# Editing an antibody Fv against a lipoyl-binding domain

The target was a lipoyl-binding domain-containing protein from Pseudomonadota: MADLVVSSGFWVTRMLPEGTVEKWLVADGADVASDDPLVDLRIENQLVRLKSPDTGRLTIFAQQNSIVEPGTVVARVSHA

The starting binder was an antibody Fv: VH: EVQLQQSGPVLVKPGASVKISCKASGYTYTRGGMHWVRQSNGKSLEWIGRIYPNYDYISYKHNFKDKASLTVDKSSSTAYMELHSLTSEDSAVYYCARLSFNYWGQGTTLTVSS VL: QAVVTQESALTTSPGETVTLTCRSSTGAITEDNVVNWVQEKPDHLFTGLIAGTRVLAPGVPARFSGSLIGDKAALTITGAQTEDEAIYFCALFYNSLWVFGGGTKLTVL

Binder residues are marked HC (heavy chain) or LC (light chain), target residues are unmarked, and numbering is sequential along each chain. Initially, the HC lay against Glu18 and the stretch from Ile60 to Val73, while the LC covered residues between Asp3 and Pro17, together with Pro70 and Gly71. All structures were generated computationally, and all effects on binding were predicted from them rather than measured.

## 1. LC Val34Phe + LC Ser96Asp

LC Val34 rested against Ser8 and Pro70, and LC Ser96 hydrogen-bonded to Asp3. The edits were predicted to destabilize the complex severely and were dropped. No reliable pose emerged, but phenylalanine may have crowded Pro70, and aspartate may have repelled Asp3.

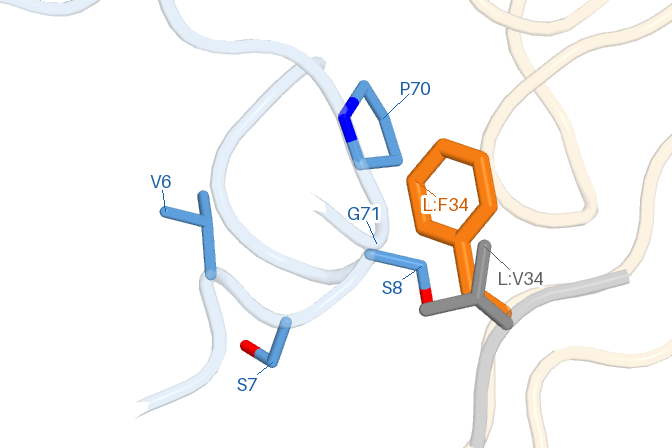
LC Val34Phe overlaid on the earlier pose, with the old side chain gray, the new one orange, and target residues including Ser8 and Pro70 blue. Dashes in these pictures mark polar contacts in a single prediction; some don't hold up in repeat predictions, and the text doesn't count them.

## 2. HC Ile58Thr + LC Asn33Asp

HC Ile58 had no lasting target contact, while LC Asn33 bonded to Ser8 through its own backbone. This candidate was expected to associate more readily and became the running best. LC Asp33 kept the bond, HC Thr58 stayed uninvolved, and Leu16 changed partners from LC Pro58 to LC Val55. These contacts did not clearly explain the gain.

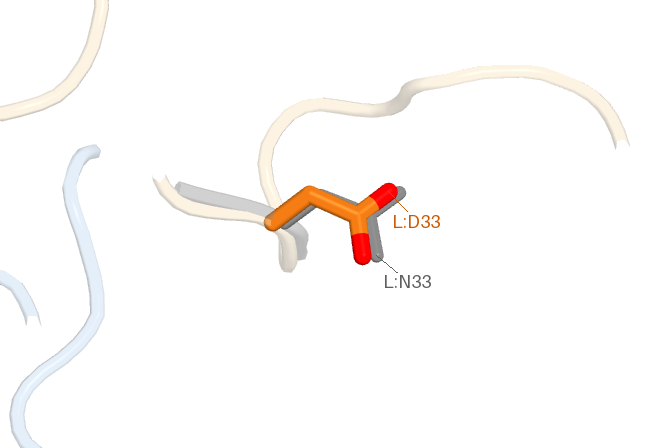
LC Asn33Asp, with no target residue near enough to draw.

## 3. HC Arg31Lys + HC Tyr52Phe + HC Ser100Gly

HC Arg31 bonded to the Asn65 and Ile67 backbones, HC Tyr52 leaned on Thr72, and HC Ser100 hydrogen-bonded to Glu69. Here the edits lowered predicted binding and were discarded. HC Phe52 lay against Glu69 and Thr72, but HC Lys31 and HC Gly100 only grazed the target, so lost hydrogen bonds were the likely cost.

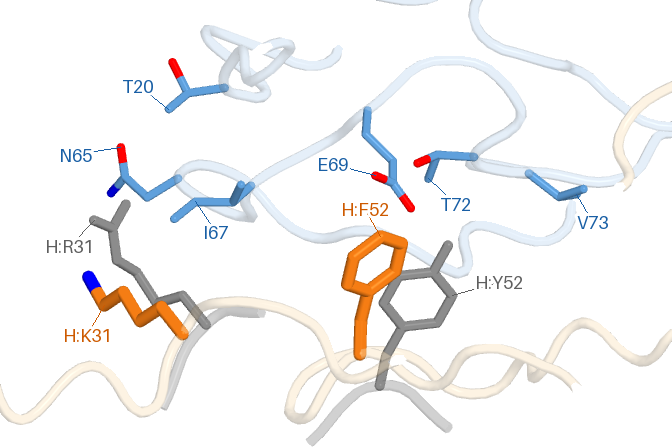
HC Arg31Lys + HC Tyr52Phe near Asn65, Ile67, Glu69 and Thr72.

## 4. HC Tyr29Phe + HC Gly33Arg + LC Thr53Ile

Neither HC residue engaged the target consistently, and LC Thr53 just brushed Ser8. Set against the running best, this candidate showed superior predicted binding and replaced it. HC Arg33 packed against Thr72 and hydrogen-bonded to it, while the other two gained no contacts. Arginine's reach was a plausible benefit, although it was not tested alone.

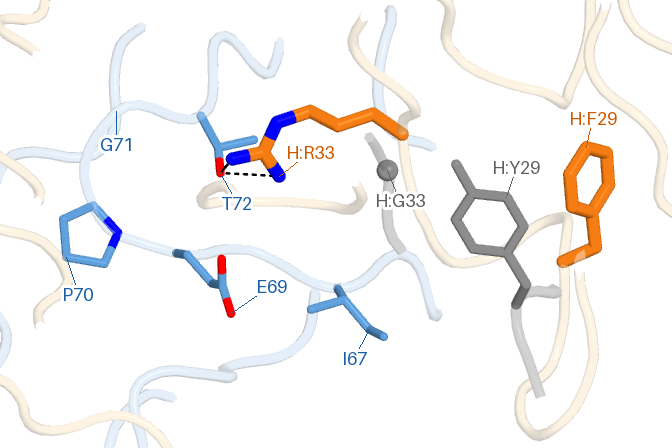
HC Gly33Arg + HC Tyr29Phe with Ile67, Glu69 and Thr72.

## 5. HC Arg31Glu + HC Tyr52Arg

HC Arg31 held Asn65 and Ile67, while HC Tyr52 now contacted Phe61 and bonded to the Val73 backbone. The edits strongly destabilized the modelled complex and were rejected. The pose was uncertain; reversing one charge or replacing an aromatic ring with another charge could have been responsible.

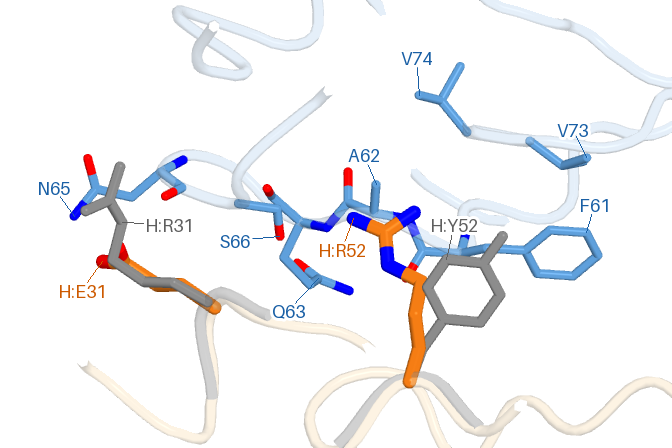
HC Arg31Glu + HC Tyr52Arg overlaid on the earlier pose, near Phe61, Asn65 and Val73.

## 6. LC Leu56Ser + LC Ala57Gly

LC Leu56 skimmed Arg14, Leu16 and Pro17, and LC Ala57 only Pro17. The candidate was predicted to associate about as readily as the running best, which stayed. LC Ser56 formed backbone hydrogen bonds with Arg14 and Leu16, perhaps offset by LC Pro58 leaving Pro17.

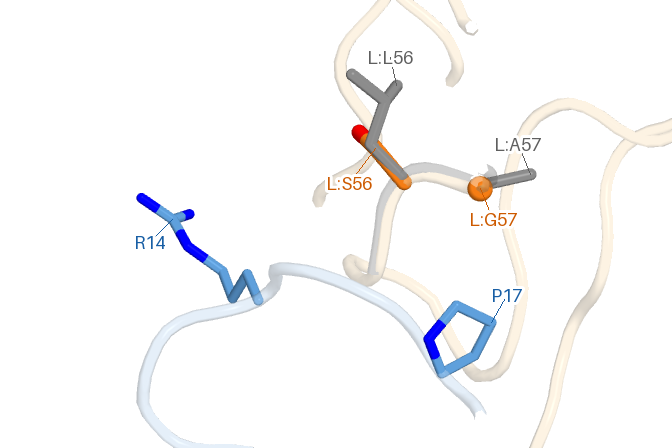
LC Leu56Ser + LC Ala57Gly beside Arg14 and Pro17.

## 7. HC Tyr52Ile + LC Phe93Tyr

HC Tyr52 linked Phe61 and Val73, and LC Phe93 covered Val5, Gly71 and Val73. Here computed binding fell sharply, and neither edit was kept. The pose shifted, both new residues lacked steady contacts, and HC Arg33 lost Thr72. Isoleucine cannot reproduce tyrosine's side-chain hydrogen bond, and the new LC hydroxyl may have suited its nonpolar surroundings poorly.

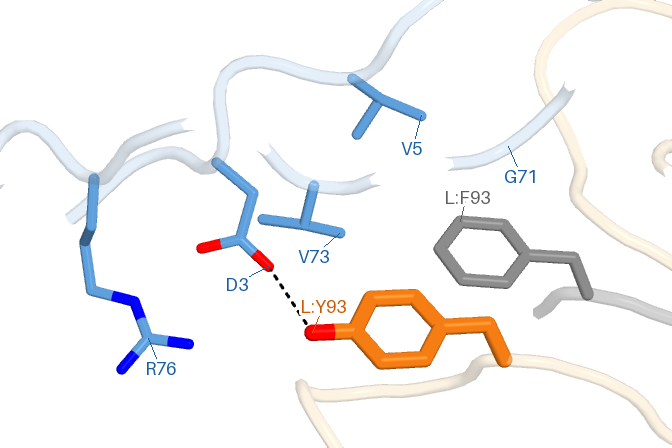
LC Phe93Tyr with Val5, Gly71 and Val73.

## 8. HC Arg31Asn + LC Ser96His

HC Arg31 bonded to Asn65 and Ile67, and LC Ser96 to Asp3. Predicted binding was far inferior to that of the running best, which was retained. No dependable pose was found. Asparagine may have been too short, or histidine too bulky.

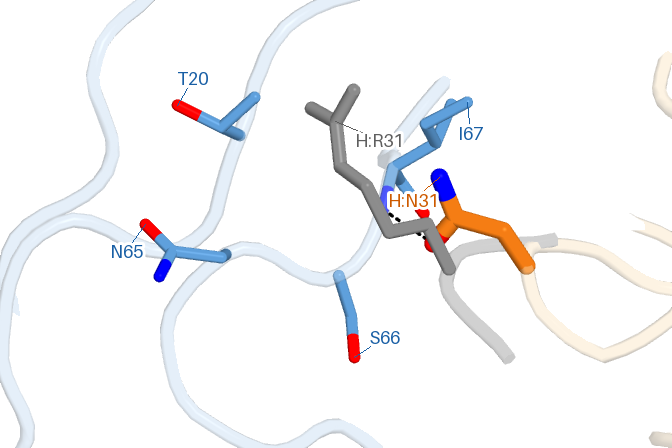
HC Arg31Asn near Asn65, Ser66 and Ile67.

## 9. HC Tyr57Arg + LC Phe93His

HC Tyr57 lay on Thr59 and Phe61, and LC Phe93 on Val5, Gly71 and Val73. The edits left predicted stability essentially unchanged and were not adopted. HC Arg57 kept its packing, adding a salt bridge to Asp28 and a bond to the Ile60 backbone. LC His93 bonded to Gly71 but lost Val73. The new polar contacts may have merely repaid the cost of shedding water.

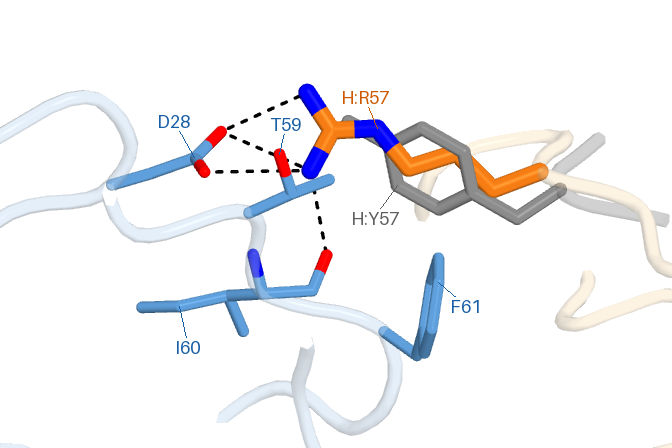
HC Tyr57Arg with Asp28, Thr59, Ile60 and Phe61.

## 10. HC Arg31Lys + LC Phe93Leu

HC Arg31 engaged Asn65 and Ile67, while LC Phe93 spanned Val5, Gly71 and Val73. The candidate was expected to associate about equally well, so the running best stood. HC Lys31 kept the Ile67 backbone bond but only packed against Asn65, and LC Leu93 retained just Gly71. New contacts, HC Asn54 with Gln63 and LC Ala51 with Pro70, may have compensated.

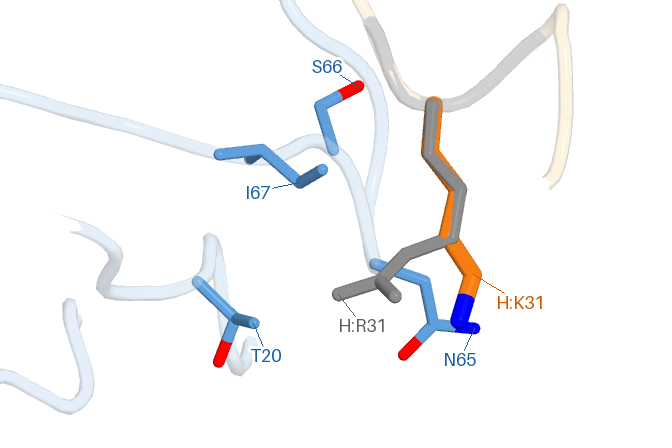
HC Arg31Lys beside Asn65 and Ile67.

## 11. LC Gly52Phe + LC Arg54Gln

The LC Gly52 backbone bonded to Ser8, and LC Arg54 lay against Arg14 despite their like charges. Here the edits greatly lowered predicted binding and were dropped. The pose was unresolved, but a ring in glycine's narrow space probably outweighed any relief from repulsion.

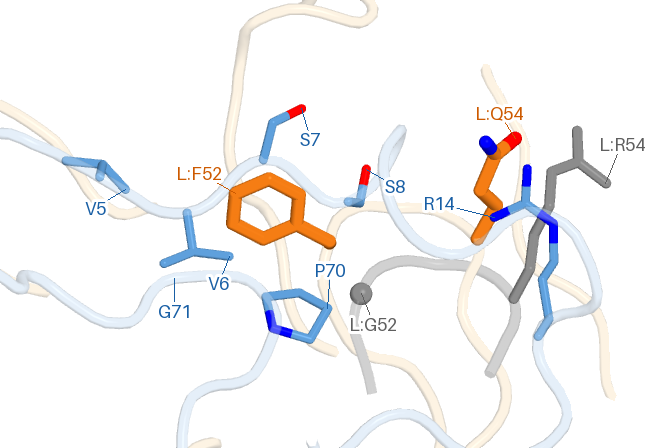
LC Gly52Phe + LC Arg54Gln near Ser8, Arg14 and Pro70.

## 12. LC Val34Thr + LC Ala57Val

LC Val34 sat on Pro70 and Gly71, and LC Ala57 scarcely reached Pro17. Modelled binding was far inferior, leaving the running best in place. No trustworthy pose resulted. Threonine resembles valine in shape, so burying its hydroxyl was a possible cause.

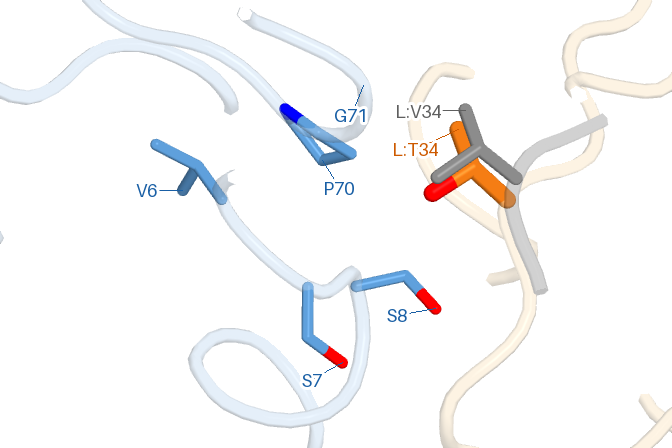
LC Val34Thr with Ser7, Pro70 and Gly71.

## 13. HC Arg50Tyr + LC Val55Asp + LC Leu56Met

LC Val55 nestled among Trp11, Arg14, Met15, Leu16 and Pro17, whereas HC Arg50 grazed Val73 and LC Leu56 the Arg14 loop. The edits were predicted to destabilize the complex greatly and were discarded. LC Asp55 retained only Trp11 and Pro17, HC Tyr50 stayed marginal, and LC Met56 gained a backbone bond to Arg14. A charge on this largely hydrophobic patch was the likeliest liability.

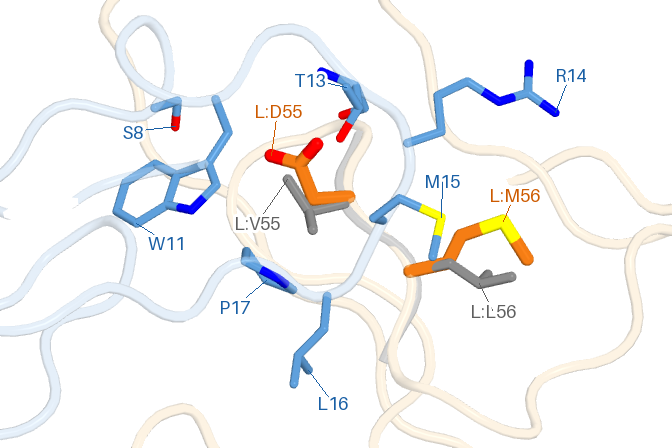
LC Val55Asp + LC Leu56Met near Trp11, Arg14, Leu16 and Pro17.

## 14. LC Leu56Pro + LC Phe93Leu

LC Leu56 lightly touched the Arg14 loop, and LC Phe93 contacted Val5, Gly71 and Val73. This candidate was predicted to associate more readily and became the running best. LC Pro56 packed against Arg14, LC Leu93 against Gly71, and LC Pro58 regained Leu16. Since LC Phe93Leu also appeared in a neutral pair, proline may have helped by stiffening its loop, though neither edit was isolated.

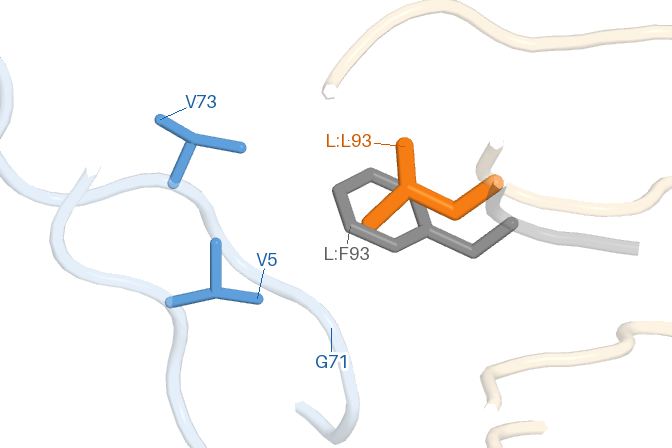
LC Phe93Leu with Val5, Gly71 and Val73.

## 15. HC Asn102Gly + LC Ala57Ile

HC Asn102 and LC Ala57 made glancing contact with Glu69 and Pro17, respectively. Here the edits raised predicted binding and were carried forward. Neither new residue gained contacts, but HC Arg33 bonded to the Ile67 backbone, HC Ser100 to the Pro70 backbone, and HC Leu99 met Glu18. The benefit was probably indirect, and came despite HC Arg98 losing its Glu18 salt bridge and HC Asn54 leaving Gln63.

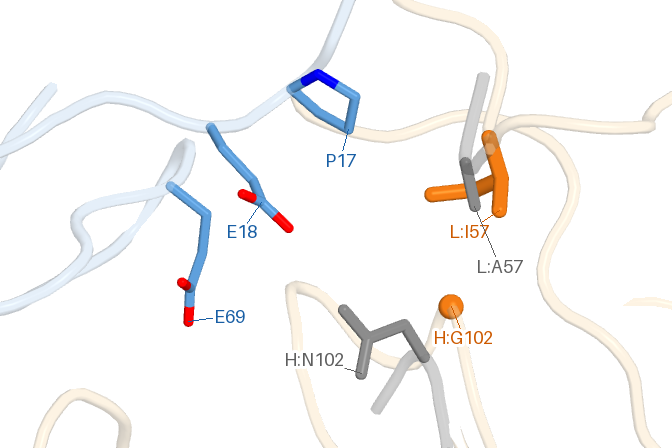
HC Asn102Gly + LC Ala57Ile near Pro17, Glu18 and Glu69.

## 16. HC Tyr52Ile + LC Ser96Arg

HC Tyr52 contacted Phe61 and Val73, and LC Ser96 bonded to Asp3. Predicted binding was far inferior to that of the running best, and the edits were rejected. LC Arg96 formed a salt bridge with Asp3 but approached the like-charged Arg76. HC Ile52 only brushed Phe61, and HC Arg33 lost its bonds to Ile67, Glu69 and Thr72. As in candidate 7, this suggested that the tyrosine supported HC Arg33.

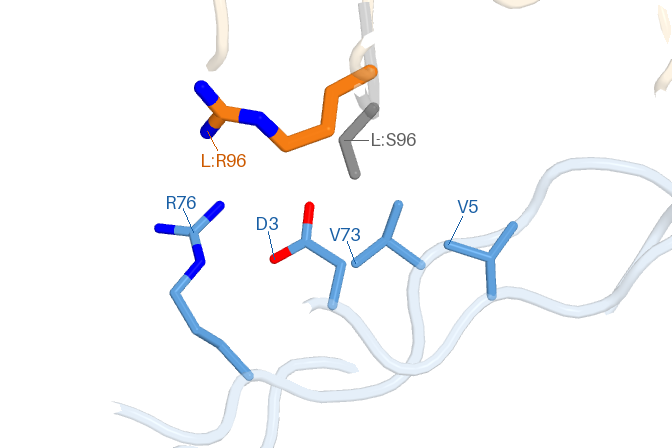
LC Ser96Arg with Asp3 and Arg76.

## The final design and the target's preferences

Candidate 15 was the overall best, with far better predicted binding than the start. It carried HC Tyr29Phe + Gly33Arg + Ile58Thr + Asn102Gly and LC Asn33Asp + Thr53Ile + Leu56Pro + Ala57Ile + Phe93Leu.

Its sequence was: VH: EVQLQQSGPVLVKPGASVKISCKASGYTFTRGRMHWVRQSNGKSLEWIGRIYPNYDYTSYKHNFKDKASLTVDKSSSTAYMELHSLTSEDSAVYYCARLSFGYWGQGTTLTVSS VL: QAVVTQESALTTSPGETVTLTCRSSTGAITEDDVVNWVQEKPDHLFTGLIAGIRVPIPGVPARFSGSLIGDKAALTITGAQTEDEAIYFCALLYNSLWVFGGGTKLTVL

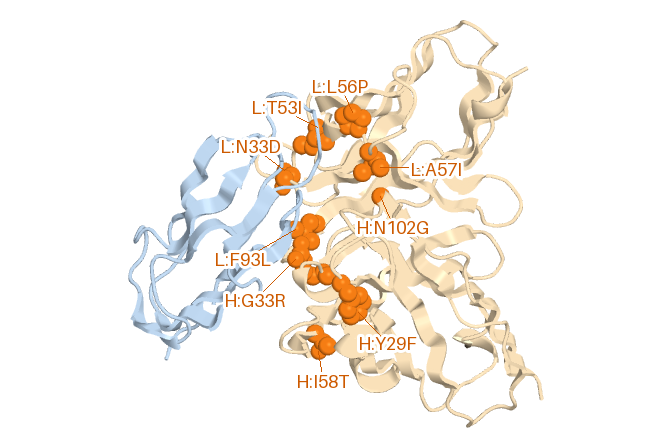
The final complex, with the target pale blue, the binder pale orange and the changed side chains as orange spheres.

On the HC, the predictions favored hydrogen bonding along the target's Asn65–Val73 stretch: long basic side chains at positions 31 and 33, tyrosine at 52 and serine at 100. On the LC, they favored compact nonpolar residues, with Val34 on the target's Pro70, Val55 on the patch around Trp11, and Pro56 beside Arg14. Small residues suited LC 52 and 96, whereas LC 93 accepted phenylalanine, histidine or leucine.

Because edits always came in groups, these preferences remained inferences. The predictions argued against replacing HC Tyr52, placing a short or acidic residue at HC 31, adding bulk or polarity at LC 34, enlarging LC Gly52, making LC 55 acidic, or exchanging LC Ser96 for a larger or charged residue.